# Fitting a helical minibinder to a TolC family protein

A lone tyrosine stood near one end of the binding site on this TolC family protein, beside an alanine-rich stretch of helix. Asparagines and glutamines lined much of the remaining surface.

Target sequence: AYSSPAQDLNKRTRTTYAQLQTIRQNKDALANAIEAASIAFVYTRKEFDVGTKTTFDLLNTEQKLLDAQTQKTVNDQDEVVFVYQLLDQMGRLNNLVPMQTAQQVNNE

The starting minibinder had 73 residues and met the target with two helices: MSKIIKQQYKIVDIAVDAIEELQDILEDLKDNDDGDDDDIEEVLEKAPEMQKKVKKAKKALKKQVKEELKEED

A model of the two together, with the target as the first chain:
Amino acid sequence: AYSSPAQDLNKRTRTTYAQLQTIRQNKDALANAIEAASIAFVYTRKEFDVGTKTTFDLLNTEQKLLDAQTQKTVNDQDEVVFVYQLLDQMGRLNNLVPMQTAQQVNNE
Amino acid sequence: MSKIIKQQYKIVDIAVDAIEELQDILEDLKDNDDGDDDDIEEVLEKAPEMQKKVKKAKKALKKQVKEELKEED
Repeated sequence: AYSSPAQDLNKRTRTTYAQLQTIRQNKDALANAIEAASIAFVYTRKEFDVGTKTTFDLLNTEQKLLDAQTQKTVNDQDEVVFVYQLLDQMGRLNNLVPMQTAQQVNNE
Repeated sequence: MSKIIKQQYKIVDIAVDAIEELQDILEDLKDNDDGDDDDIEEVLEKAPEMQKKVKKAKKALKKQVKEELKEED
């Protein structure tokens, strides 16, 4: 067998790192979404107050703002989970392959 | 495809939709001769940049999915 437990764990660790980078990159997209939805809500609220928008229009823009805020919370939670998963994987990898010994273990 | 990748696509779609809705609302207000609109014009000028950043994030996500599929083979 040429695929070791350390090689498999290393691949999973690299995948976790890439997924964490995606989570972090989407933080900017979420900030833009929340800003856009917030502004849309403010202007719809003004139109509602003067009678040119309905309650349904106001609730719809409010729901979009809440959706964006909810996704920010989910993404922040995912970031924390993936950071801990990455740290755990790196700790396990260090225990199996403390630097340069993986191939020597396979020769036994 | 992992659940986290599907969640990341959902985030990008929500961002695109929110920015498009903002543009629609502000363009409608601009057309209705609402004179208190310095902020409206500023946001309308910046909205294409916001969309560009979100679409760039979507392209990066698609690229990552392709790389993960290659490594699984």

All structures and binding effects described here came from prediction, not measurement. Each candidate added swaps to the reference, the best design so far, and was judged against it. Swaps always name binder residues.

## 1. L22K+D39F

The predicted effect of L22K+D39F on binding was strongly unfavorable. Binder L22 had rested against target A36, I39 and A40, while binder D39 only grazed the tyrosine, Y43. No reliable pose emerged, plausibly because lysine brought a charge into a nonpolar patch.

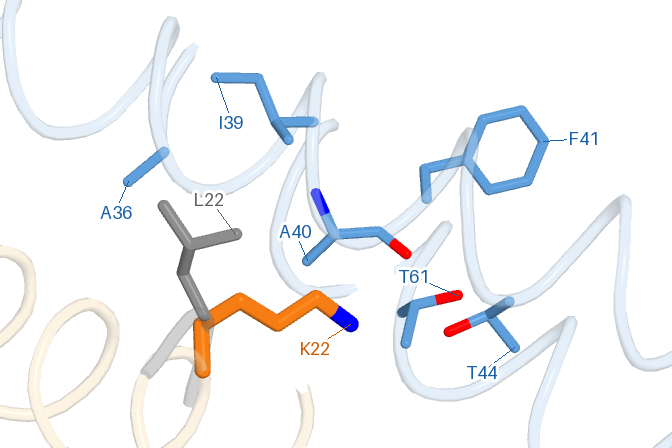
L22K overlaid on the earlier pose, with the old side chain gray, the new one orange, and target residues including A36, I39 and A40 blue. In every panel, a dashed line is a polar contact in that particular model; some don't hold up in repeat predictions, and the text doesn't count them.

## 2. M50Q+E72Y

When modeled, M50Q+E72Y appeared to impair binding severely. Binder M50 had leaned on target N32, and binder E72 had hardly reached target K11. The candidate could not be placed reliably. Losing methionine's nonpolar packing may have mattered, but neither swap was tested alone.

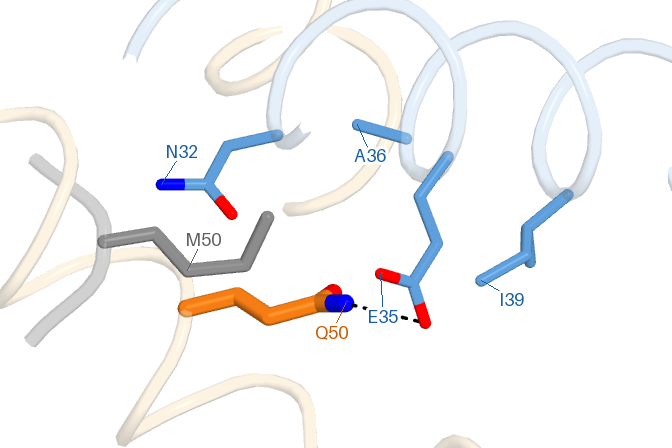
M50Q beside target N32, E35, A36 and I39.

## 3. Q8K+I25F+E72A

With Q8K+I25F+E72A, the predicted complex weakened greatly and had no dependable pose. Binder Q8 had hydrogen-bonded to target N26 and N75, and binder I25 had touched target A40. Lysine cannot accept hydrogen bonds as glutamine does, and phenylalanine needs more room than isoleucine, so either could have contributed.

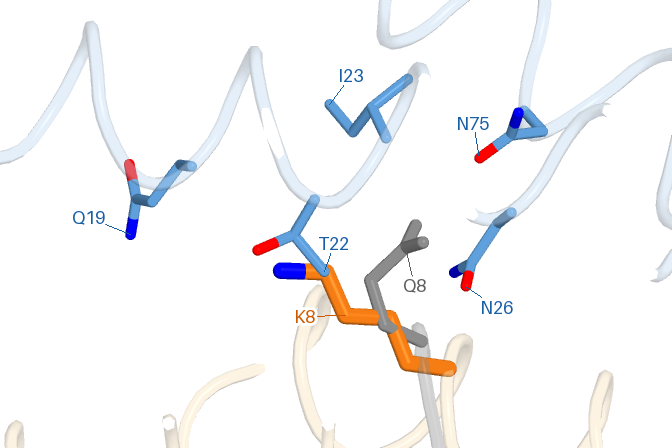
Q8K among target T22, I23, N26 and N75.

## 4. I4W+E21Y+L22F

In predicted binding, I4W+E21Y+L22F left the candidate far inferior to the reference. Binder W4 lost contact with target D78, Y21 gave up a salt bridge to target K64, and F22 reached target T61 and K64 while leaving I39. Binder Q8 also lost hydrogen bonds, suggesting that the added rings shifted the helix.

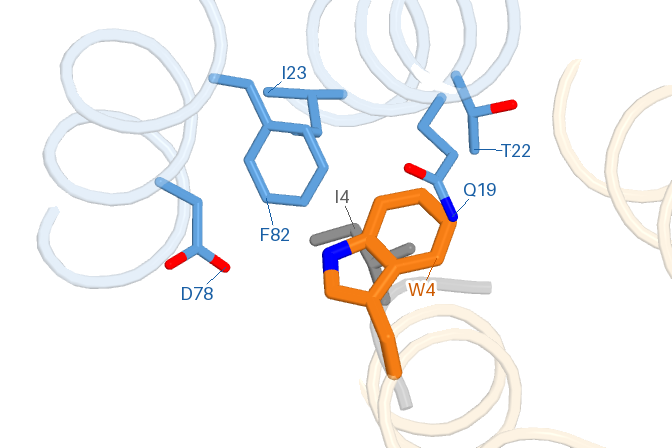
I4W near target Q19, I23, D78 and F82.

## 5. S2G+L22M+D28S

The computed effect of S2G+L22M+D28S on binding was favorable, and this became the reference. Binder M22 kept target A36 and I39 but released A40, while binder L26 gained target I39. The other new residues made no steady contact. Flexible methionine may have let its neighbor settle closer, though its role was not isolated.

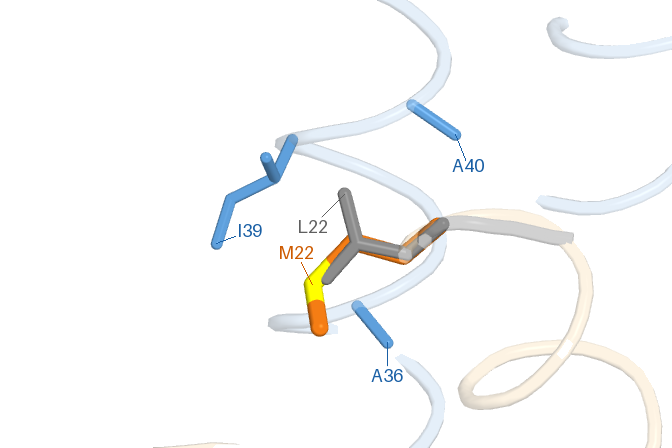
L22M against target A36, I39 and A40.

## 6. L29V+V43L

In the model, L29V+V43L appeared to enhance binding, and both swaps were carried forward. Binder V29 preserved the contacts with target Y43 and E47. On the second helix, binder L43 kept target I39 and added Y43, so its extra length perhaps improved packing around the ring.

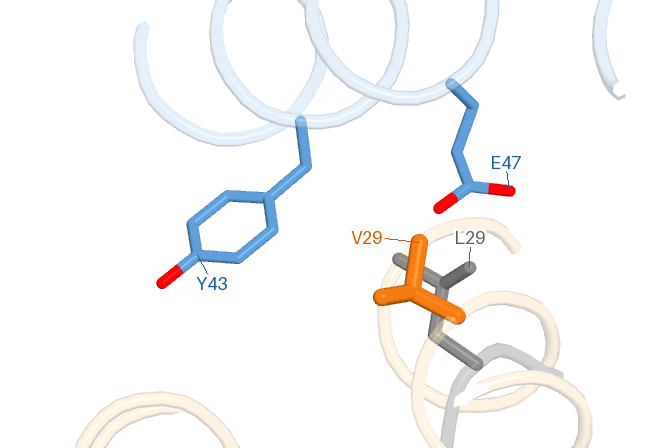
L29V beside target Y43 and E47.

## 7. L26K+E68N

Owing to L26K+E68N, the complex was predicted to weaken sharply. Binder L26 had covered target I39 and Y43, whereas binder E68 merely brushed target T15 and Q19. No trustworthy pose remained. As in the first candidate, lysine facing a nonpolar surface was the likelier cause.

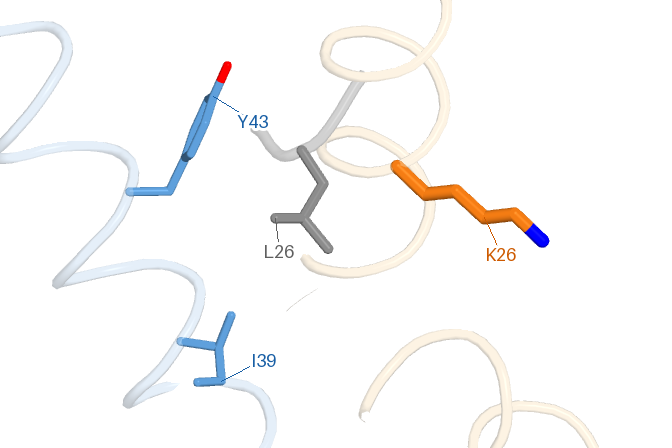
L26K next to target I39 and Y43.

## 8. V12Q+L26F

V12Q+L26F was expected to make binding far poorer than in the reference. Binder Q12 gained a hydrogen bond to target N26, and F26 still met target I39 and Y43, although binder K10 slipped off target Q71. These contacts did not explain so large a decline.

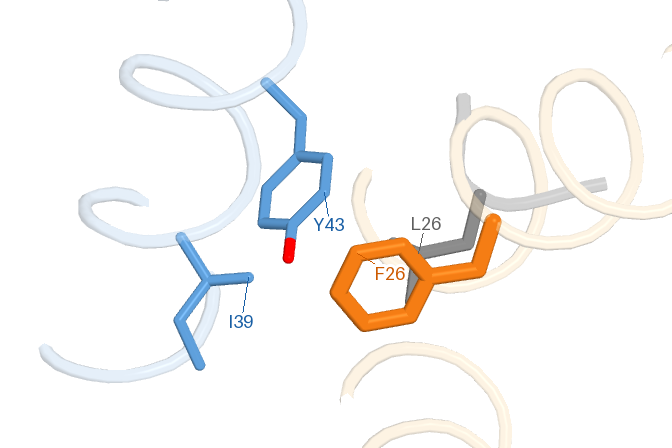
L26F against target I39 and Y43.

## 9. I11V+A18F+M50L

The binding prediction for I11V+A18F+M50L was strongly unfavorable. Binder V11 lost target N75, and L50 lost target E35 and A36. Binder A18 had sat against target A33, but F18 reached target A37, K64 and A68 instead. Since binder I14 also lost target A68, the ring may have crowded a space suited to alanine.

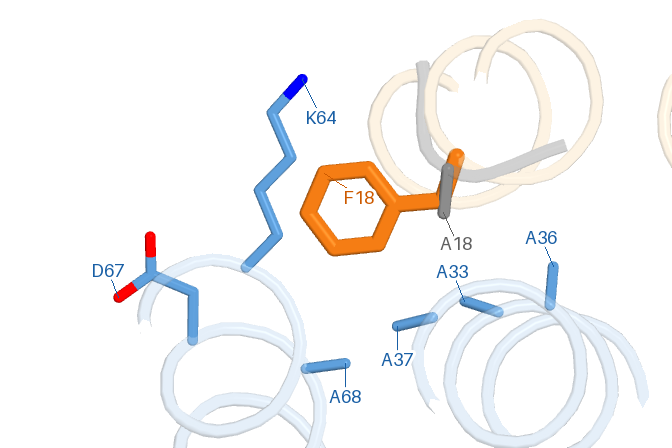
A18F among target A33, A37, K64 and A68.

## 10. I14V+L26F

As modeled, I14V+L26F appeared to impair binding greatly. Binder V14 retained target A68 and Q71 and added D67, but F26 lost target Y43. Binder Q7 traded its hydrogen bond from target Q71 to D78. A second steep decline involving L26F suggested that the rigid ring fitted poorly there.

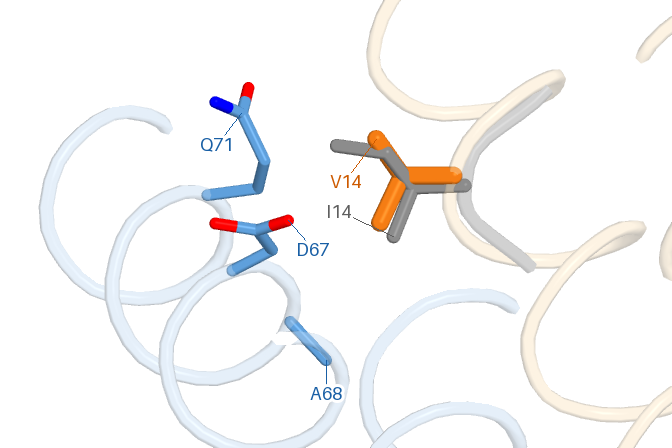
I14V beside target D67, A68 and Q71.

## 11. D39P+L43Q+A60P

With D39P+L43Q+A60P, the computed complex weakened. Binder Q43 held target I39 but lost Y43, which binder P39 only skimmed. Binder P60 did settle against target Q25. Reduced nonpolar packing could explain the result, as could the prolines, which tend to disrupt helices.

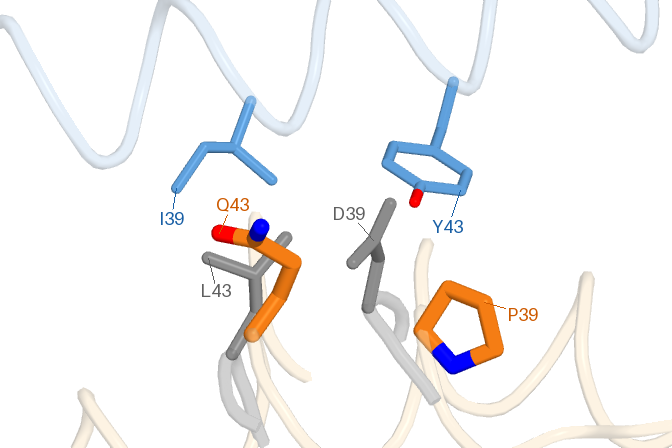
L43Q and D39P near target I39 and Y43.

## 12. I11A+E21T

In predicted binding, I11A+E21T made the candidate superior to the reference, which it replaced. Binder A11 kept target N26 and L30 and exchanged N75 for Q71. Binder T21 hydrogen-bonded to target K64 in place of glutamate's salt bridge. Smaller side chains may have seated the helix more comfortably, although the credit belonged to the pair.

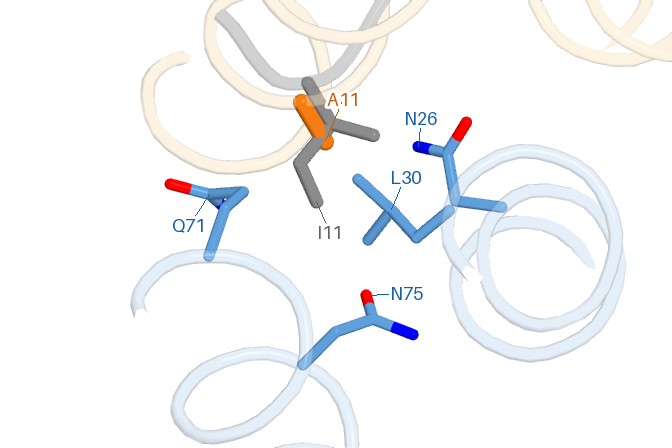
I11A among target N26, L30, Q71 and N75.

## 13. Q7R+I14V+K63Q

The computed effect of Q7R+I14V+K63Q on binding was roughly null, so the reference stood. Binder R7 exchanged contacts with target Q71 and V74 for a salt bridge to D78. Binder V14 kept isoleucine's partners, and Q63 made no lasting contact. Tolerance of I14V here further implicated L26F in candidate 10.

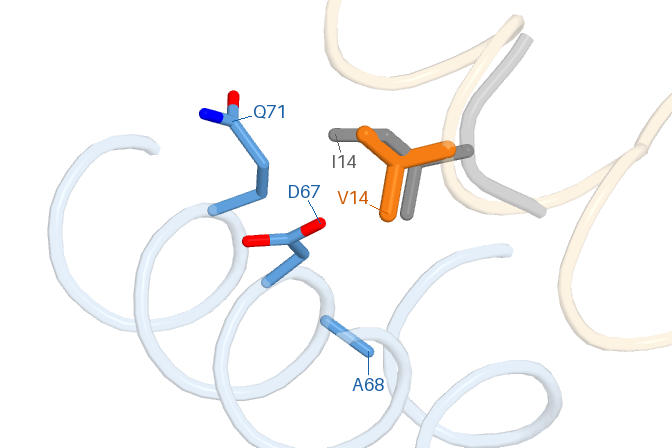
I14V facing target D67, A68 and Q71.

## 14. K10L+I25V

Modeling K10L+I25V left binding essentially unaffected, and neither swap was kept. Binder L10 pressed against target Q71, which lysine had only grazed, while V25 retained target A40 and Y43. Valine apparently supplied enough nonpolar surface there.

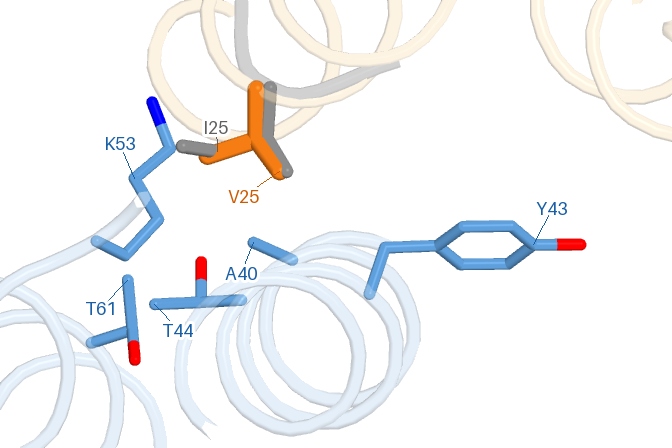
I25V near target A40, Y43 and T44.

## 15. Q7R+M22L

Owing to Q7R+M22L, the predicted complex weakened. Binder R7 again bridged to target D78. Binder L22 regained target A40, but L26 lost target I39, reversing the shift in candidate 5. Because Q7R had been tolerated in other company, losing methionine seemed the likelier cause.

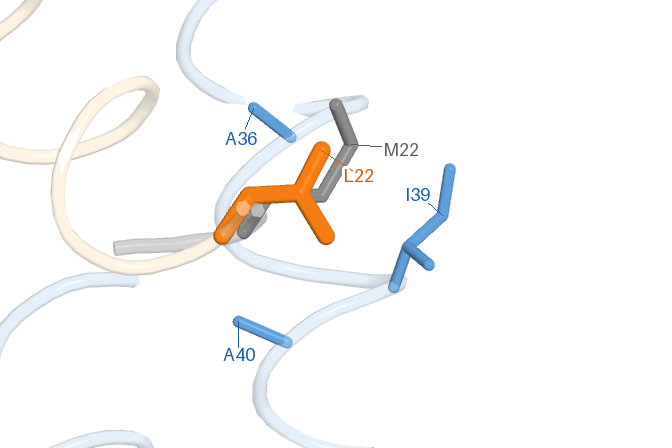
M22L against target A36, I39 and A40.

## 16. I4L+N32K

I4L+N32K put expected binding on par with the reference, which stayed. Binder L4 kept target I23 and F82 while trading D78 for Q19. Binder K32 formed a salt bridge to target E47, but binder S28 lost a hydrogen bond to target K53. Gains and losses may have canceled.

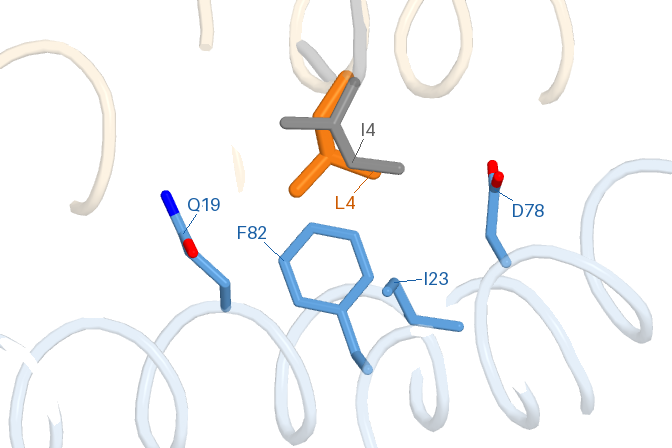
I4L among target Q19, I23, D78 and F82.

## 17. Q8Y+A11N+Q64L

The predicted effect of Q8Y+A11N+Q64L on binding was about neutral, and the swaps were not adopted. Binder Y8 still touched target T22 and I23 but lacked glutamine's hydrogen bonds. Binder N11 supplied one to target N26, and L64 spread across target A18, Q19 and T22, possibly compensating. Binder Q8 was therefore replaceable in this setting.

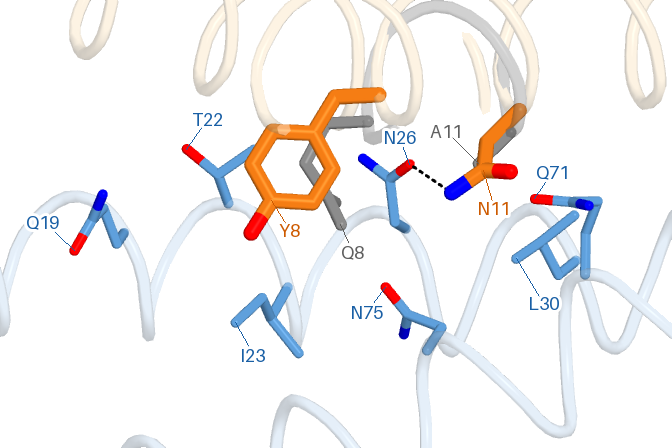
Q8Y and A11N near target T22, I23, N26, L30 and N75.

## The resulting design

Candidate 12 was the best overall, with far better predicted binding than the start. It carried S2G+I11A+E21T+L22M+D28S+L29V+V43L.

Final sequence: MGKIIKQQYKAVDIAVDAIETMQDILESVKDNDDGDDDDIEELLEKAPEMQKKVKKAKKALKKQVKEELKEED

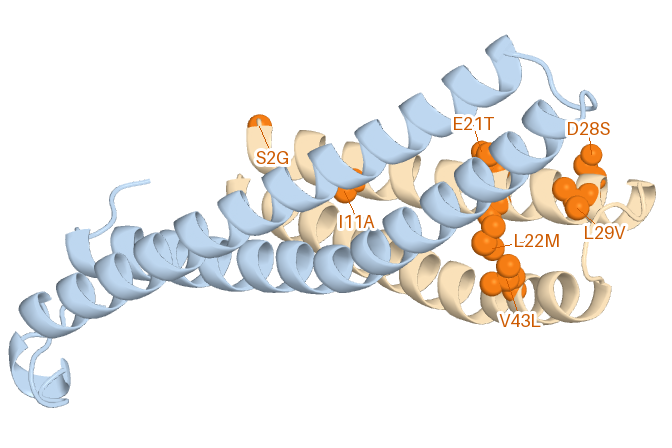
The final complex, with the target pale blue, the binder pale orange, and side chains that differ from the start as orange spheres.

## What this target wants from a binder

The predictions favored nonpolar, nonaromatic side chains over target A36, I39, A40 and Y43: methionine at binder position 22, leucine at 26 and 43, valine at 29, and isoleucine or valine at 25. Mid-helix, they favored small residues, with alanine at binder positions 11 and 18 and threonine at 21 facing target K64.

Toward the other end, isoleucine or leucine at binder position 4 covered target I23 and F82. Binder Q7 and Q8 hydrogen-bonded to target Q71, N26 and N75, though other arrangements were tolerated.

The predictions disfavored candidates with lysine at binder positions 8, 22 or 26, aromatic rings at 4, 18, 21, 22 or 26, glutamine at 43 or 50, or prolines in the second helix. Candidates adding salt bridges at the edges showed no net gain. Since swaps always came in groups, each single-position preference remained an inference.